The surface this nanobody covered on UPF0235 protein ACP_2305, from Acidobacterium capsulatum, was mostly beta strand and adjoining loop, with charged and hydrophobic side chains lying close together. All structures and substitution effects described here were computed, not measured.

Target sequence: MIPAGLVRETPTGAVLAVRVTPRASRSSFQGVLEKEGQTMLRVALHAPPIDGRANEELLDFLARQLDLPGSSLEIIRGLQSREKLVRMTGMSVKELESLLLPLLRRFLTAQA

Starting nanobody: QVQLQESGGGLVQPGGSLRLSCAASGRTLSDYAASWFRQAPGKEREFVAVASRGTGRTFYADSVQGRFTVSRDDAKNTVYLQMNSLKPEDTAVYYCAIHPRDAIEAEDFYWGQGTQVTVSS

The two are predicted to dock like this:
């Protein structure tokens, strides 16, 4: 089951909370983080955190992993922060959770 | 000051068509996502369709998929909803809405006044 607070509903699409670790050897999911009541998906990125390169890599990585057009994803908050909100336009929370579950299963079941 | 004015609603027979328009003023539509919602009497407002800014990506509620088409004309600052094969259950007040990229809550959206669509024999 996807942890509460990782995704949230908006009128025009589900929003995913992420925490980015830049300058990694490759792009990958790193698990789920809970901090001060906020649940976030940990994502490692190869790009440096400067000049929007990490933001572009984040959106491209998520689009590939979720099999979505890159144009349907937007960083709606946190452009200059490691903690970001990403909207998947037109997608329900239920749909986003179903796409995320197989990608995150190993992190969620290990926490049982 | 943002204003959205819907038009094109009315009474139509089942199987008929209507085209709704939403003219925006006070903001340049090209900077916003544009969407349609509807509310039938006694029901909560529900999502109908959205057109993303700049990309042309559209998404539709299951109940209207294949029958409705959302489009935008940024040069005219206008959003459209083409409604075909209308059914009595499509009867509702239809609202246009736009929102900036960082909007999350419904209160962050700019809403129109609504236009009535009635599908009846």
């Amino acid at each position: 089951m996807i942890p509460a607070g990782l995704v949230r509903e908006t009128p025009t699409g589900a929003v995913l909370a992420v925490r980015v670790t830049p300058r990694a050897s490759r792009s990958s999911f790193q698990g789920v983080l809970e901090k001060e009541g906020q649940t976030m998906l940990r994502v490692a990125l190869h790009a440096p955190p400067i000049d929007g390169r990490a933001n572009e890599e984040l959106l491209d990585f998520l689009a590939r992993q979720l099999d979505l057009p890159g144009s349907s994803l937007e960083i709606i908050r946190g452009l200059q922060s490691r903690e970001k909100l990403v909207r998947m336009t037109g997608m329900s929370v239920k749909e986003l959770e179903s796409l995320l579950l197989p990608l995150l299963r190993r992190f969620l079941t290990a926490q049982a | 000051q943002v204003q959205l004015q819907e038009s094109g609603g009315g009474l139509v027979q089942p199987g008929g068509s209507l085209r709704l328009s939403c003219a925006a003023s006070g903001r340049t539509l090209s900077d916003y996502a544009a969407s349609w919602f509807r509310q039938a009497p006694g029901k909560e407002r529900e999502f109908v369709a959205v057109a993303s800014r700049g990309t042309g990506r559209t998404f539709y509620a299951d109940s209207v998929q294949g029958r409705f088409t959302v489009s935008r004309d940024d040069a005219k600052n206008t959003v459209y909803l083409q409604m075909n094969s209308l059914k009595p259950e499509d009867t509702a007040v239809y609202y246009c809405a736009i929102h900036p990229r960082d909007a999350i809550e419904a209160e962050d959206f700019y809403w129109g006044q609504g236009t009535q669509v009635t599908v009846s024999s």

Numbering runs sequentially along each chain, without an antibody scheme.

At the start, CDR3 made most of the contacts. The binder's Arg101 to Ala103 lay along the target's strands at Glu74 to Arg77 and Arg87. Its Ile104 packed against target Arg8, Thr10, Ile76 and Arg77, and its Glu105 paired with Arg8. The binder's Phe109 and framework Phe37 covered the target loop around Pro11.

## Mutant 1: A103S

Applied to the starting binder, A103S was predicted to be detrimental to binding. Ala103 in CDR3 had hydrogen-bonded through its backbone to target Arg87, whereas the serine mutant could not be placed reliably. There may have been little room for an added hydroxyl. The starting design stayed the running best.

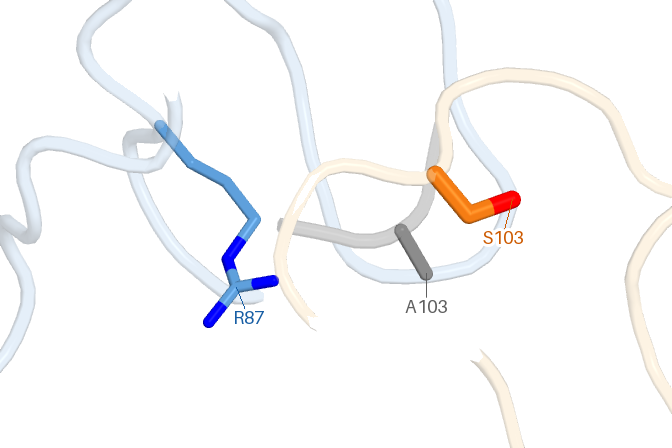
A103S beside target Arg87, with the old side chain in gray, the new one in orange and the target in blue. Each close-up shows one of several predicted models, with close polar atoms joined by dashes; the text follows the consensus of the predictions, so the two can differ.

## Mutant 2: S52R

S52R made the nanobody a much tighter binder, as modelled. Ser52 in CDR2 had made no consistent contact. Arginine formed a salt bridge with target Glu74 and hydrogen bonds to Thr89 and the Ser71 backbone, while the binder's Phe59 settled against Ser71. A long side chain with a charged, hydrogen-donating tip apparently reached polar groups that serine could not. This became the running best.

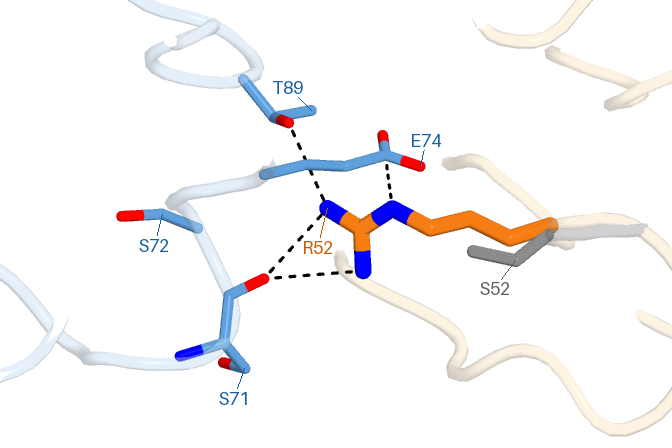
S52R with target Ser71, Ser72, Glu74 and Thr89, the old binder laid onto the new pose.

## Mutant 3: F59G

With F59G in place, the nanobody was predicted to bind worse, and the substitution was dropped. The CDR2 ring had covered target Pro69, Ser71, Ser72 and Thr89, while glycine only grazed Thr89. Contacts shifted elsewhere too, with both gains and losses, but the missing aromatic surface was the simplest explanation.

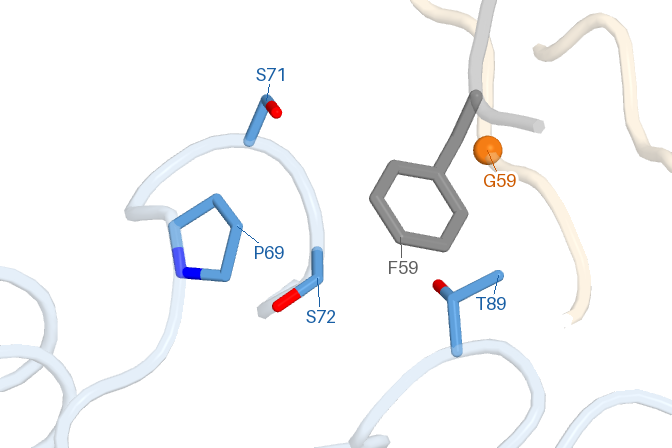
F59G with target Pro69, Ser71, Ser72 and Thr89.

## Mutant 4: S35T and R52S

Predicted affinity following S35T and R52S turned out lower, and neither was kept. In CDR1, Thr35 packed against target Thr12, which serine had only brushed. Restoring Ser52, however, removed the bonds to target Ser71, Glu74 and Thr89, and the binder's Ala103 lost its bond to Arg87. Given mutant 2, the reversion was the likelier cause, though threonine's own effect was not isolated.

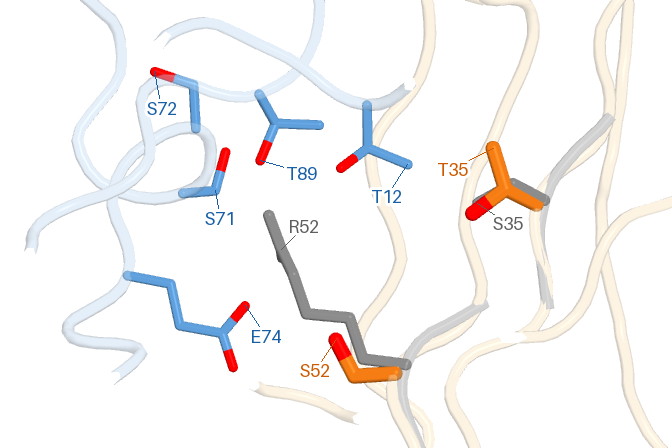
R52S and S35T with target Thr12, Ser71, Ser72, Glu74 and Thr89.

## Mutant 5: D102L

D102L was predicted to be strongly detrimental and was discarded. Asp102 in CDR3 had made a backbone hydrogen bond to target Arg77, and leucine left no dependable pose. Since leucine has the same backbone groups, the aspartate side chain may have shaped the loop or suited the nearby positive charge.

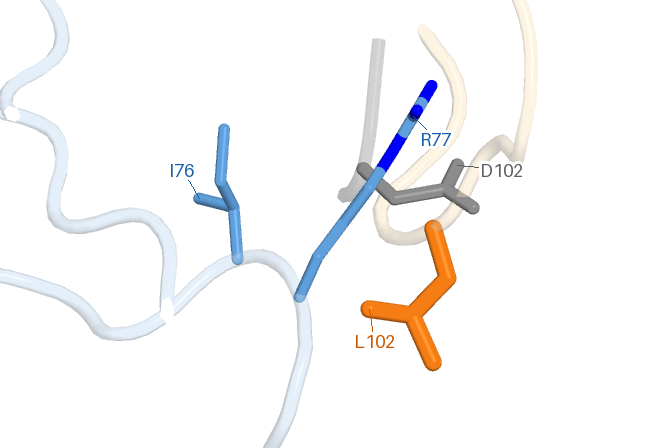
D102L with target Ile76 and Arg77, the mutant laid onto the earlier design's pose.

## Mutant 6: R101A

R101A was predicted to leave the binder neither tighter nor looser than the running best, which stood. Alanine gave up this CDR3 arginine's packing on target Glu74 and its hydrogen bond to the Ile75 backbone, but kept its own backbone bond to Arg87. The arginine side chain therefore seemed dispensable.

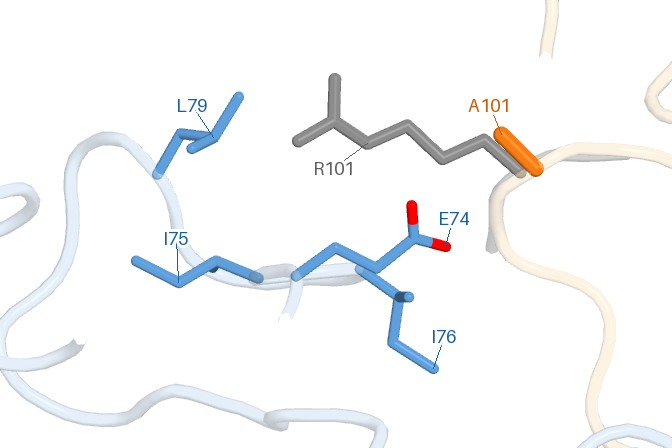
R101A with target Glu74, Ile75, Ile76 and Leu79.

## Mutant 7: R101N

With R101N, the nanobody was expected to bind far worse, so Arg101 stayed. No convincing complex emerged. Losing the arginine's contacts with target Glu74 and Ile75 could not explain this, because alanine had lost them harmlessly. Asparagine's short polar side chain may have disturbed the loop.

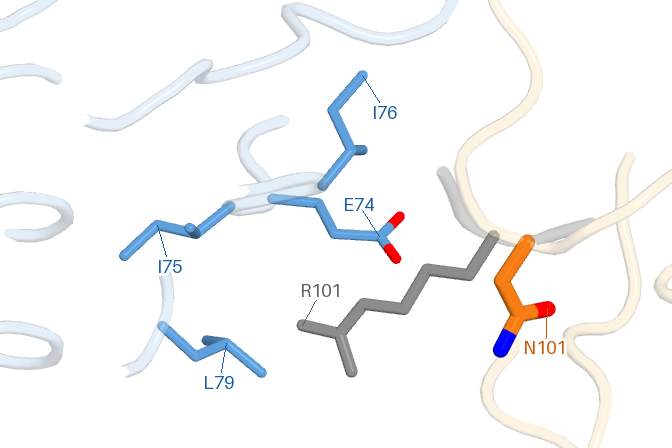
R101N with target Glu74, Ile75, Ile76 and Leu79.

## Mutant 8: A103G

Computed affinity after A103G came out higher, making this the running best. Glycine kept the same backbone hydrogen bond to target Arg87, so the contacts did not explain the gain. With glycine ahead of alanine and serine behind it, the position appeared to favor minimal bulk or extra backbone freedom.

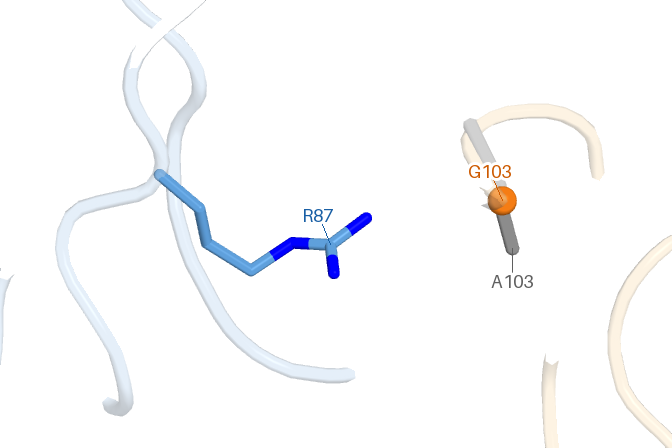
A103G beside target Arg87.

## Mutant 9: T58N

Applied to this binder, T58N was predicted to be neutral and was not adopted. Thr58 in CDR2 had no stable contact, and asparagine only skimmed target Ser71. The binder's neighboring Arg57 traded a salt bridge with target Glu74 for packing on Ser71, at no evident net cost.

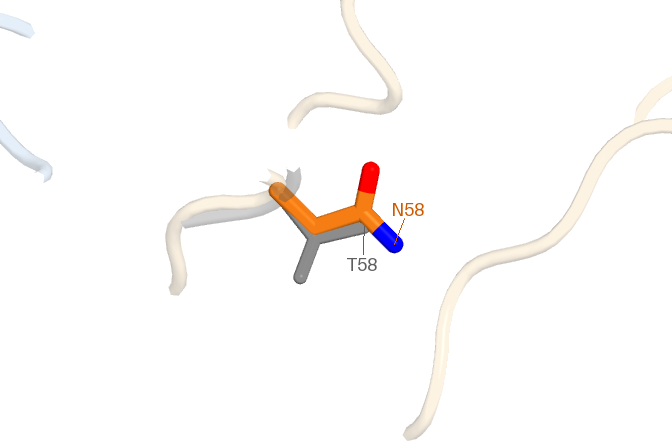
T58N, with no target residue close enough to be drawn.

## Mutant 10: R101K and F109Y

Together, R101K and F109Y were predicted to make a tighter binder, and the pair entered the running best. Lys101 still packed against target Glu74 and Ile76 but lost the hydrogen bonds to Ile75, Ile76 and Arg87, and the binder's Ile104 came off Ile76. Tyr109, also in CDR3, kept the ring packing on target Pro11 and Thr12 and added hydrogen bonds to Thr10, Thr12 and Arg87. A hydroxyl among those polar groups was an appealing explanation, but neither substitution was tested alone.

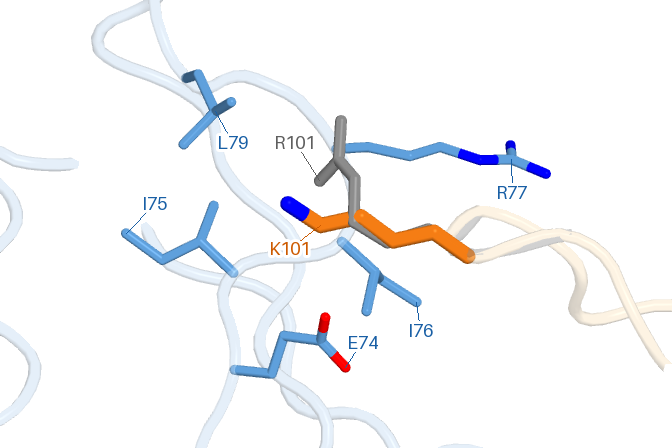
R101K with target Glu74, Ile75, Ile76, Arg77 and Leu79.

## Mutant 11: R52L

Carrying R52L, the nanobody was predicted to bind much worse, and the substitution was rejected. No reliable binding pose remained. Leucine offered neither a charge for target Glu74 nor side-chain hydrogen bonds for Ser71 and Thr89, suggesting that hydrophobic bulk could not stand in for arginine.

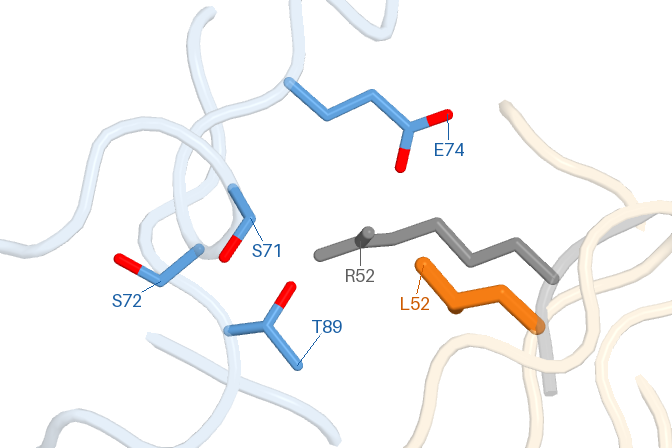
R52L with target Ser71, Ser72, Glu74 and Thr89.

## Mutant 12: R52N

Modelled affinity following R52N turned out far lower, so Arg52 stayed. Asparagine hydrogen-bonded to target Glu74 but lost the salt bridge and the bonds to Ser71 and Thr89. The binder's Arg57 switched from Glu74 to the Ser71 backbone, while its Phe37 and Phe59 slipped off target Thr12 and Pro69, respectively. Polarity without arginine's reach and charge seemed insufficient.

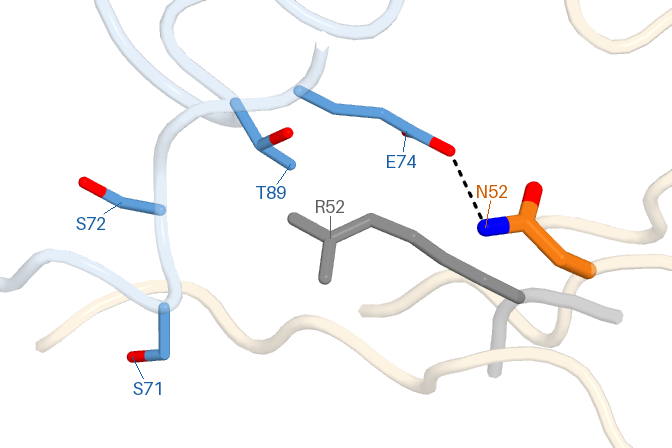
R52N with target Ser71, Ser72, Glu74 and Thr89.

## Mutant 13: S35N

S35N was predicted to be detrimental to binding and was not kept. Serine and asparagine both made only glancing contact with target Thr12, so the contacts offered no explanation. The larger amide may have fitted poorly within the nanobody itself.

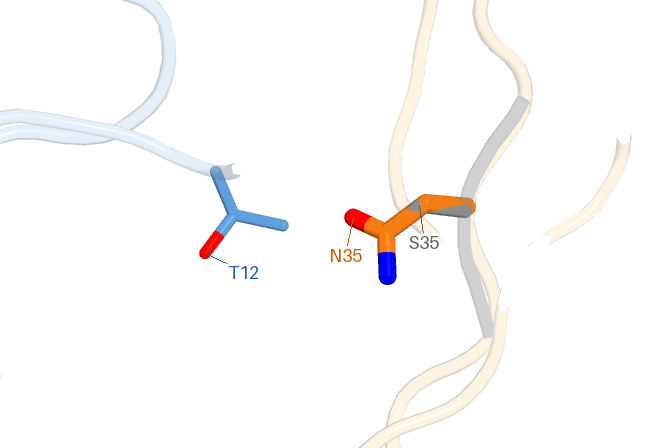
S35N beside target Thr12.

## Mutant 14: R57D and E105G

R57D with E105G was expected to make the binder neither tighter nor looser, and the running best was unchanged. Arg57 in CDR2 had formed a salt bridge with target Glu74, and Glu105 in CDR3 another with Arg8. Neither replacement held a lasting contact. Both bridges thus looked expendable, perhaps because water competes well for exposed charges, although offsetting effects could not be excluded.

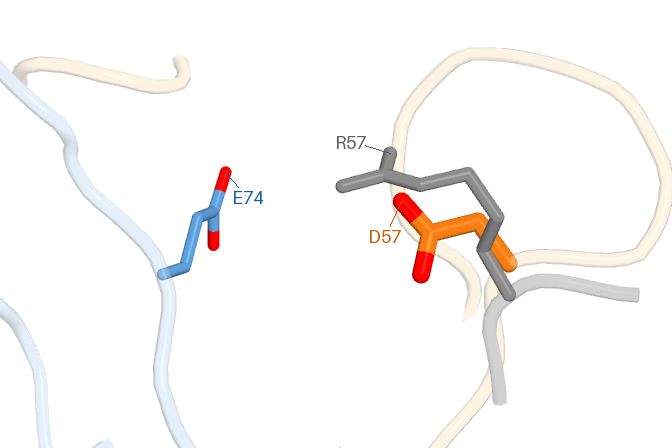
R57D beside target Glu74.

## Mutant 15: E105D

With E105D in place, the nanobody was predicted to bind about the same, and Glu105 was retained. The shorter aspartate preserved both the negative charge and the salt bridge to target Arg8.

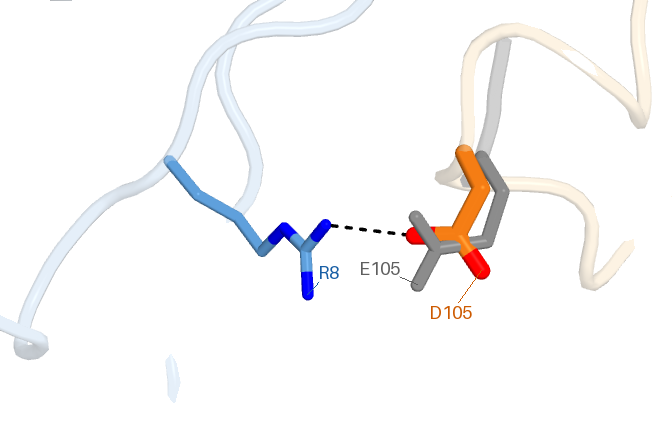
E105D beside target Arg8.

## Mutant 16: E105M

Predicted affinity after E105M was much lower, and it was discarded. The mutant had no trustworthy pose. Losing the bridge to target Arg8 was unlikely to be the whole reason, since glycine had been tolerated alongside R57D. A long hydrophobic side chain may have unsettled CDR3.

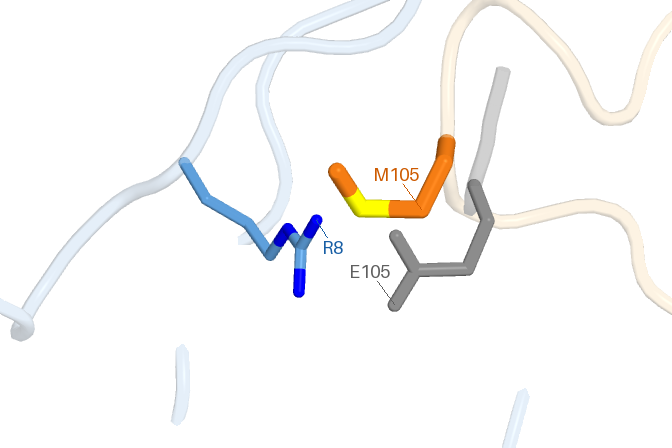
E105M beside target Arg8, the mutant laid onto the earlier design's pose.

## Mutant 17: S35A

Applied to this binder, S35A was predicted to be severely detrimental, leaving the running best in place. The complex could no longer be modelled with confidence, which Ser35's faint contact with target Thr12 did not explain. Since asparagine had also fared worse, a small hydroxyl-bearing residue may have supported the binder's own structure.

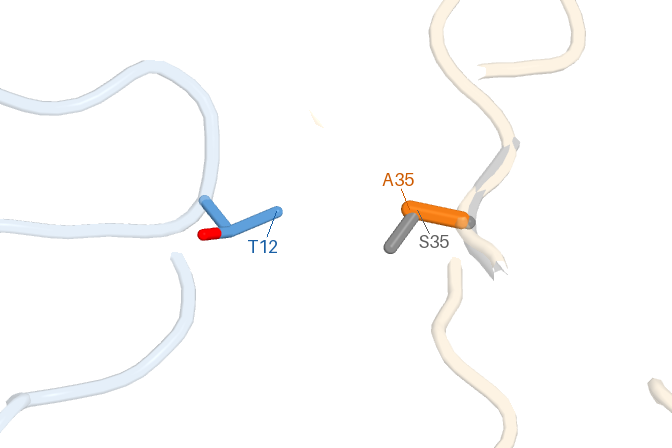
S35A beside target Thr12, the mutant laid onto the earlier design's pose.

## What the predictions favored

The best design overall was mutant 10, carrying S52R, R101K, A103G and F109Y. It had a confidently modelled interface and was predicted to bind far better than the start.

Final sequence: QVQLQESGGGLVQPGGSLRLSCAASGRTLSDYAASWFRQAPGKEREFVAVARRGTGRTFYADSVQGRFTVSRDDAKNTVYLQMNSLKPEDTAVYYCAIHPKDGIEAEDYYWGQGTQVTVSS

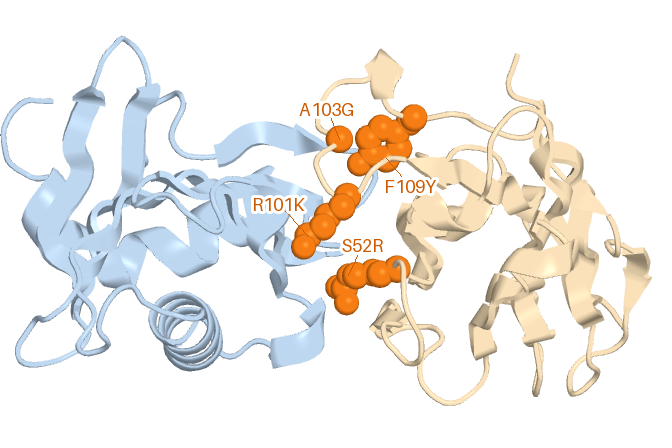
The whole final complex, with the target pale blue, the binder pale orange and side chains that differ from the start as orange spheres.

Above all, the predictions favored arginine at binder position 52, reaching target Ser71, Glu74 and Thr89, with an aromatic ring at 59 covering the patch around Pro69. In CDR3 they favored Asp102 and Gly103, whose backbones bonded to target Arg77 and Arg87. Lys101 and Tyr109 were favored as a pair, the tyrosine combining packing and hydrogen bonding around target Thr10 to Thr12. The binder's Phe37, Phe47, His99, Ile104 and Trp111 added packing but were never varied.

The salt bridges from binder positions 57 and 105 appeared optional, while Ser35 was best left alone despite its slight contact. The binder substitutions to avoid were serine, leucine or asparagine at 52, glycine at 59, asparagine at 101, leucine at 102, serine at 103, methionine at 105, and alanine or asparagine at 35.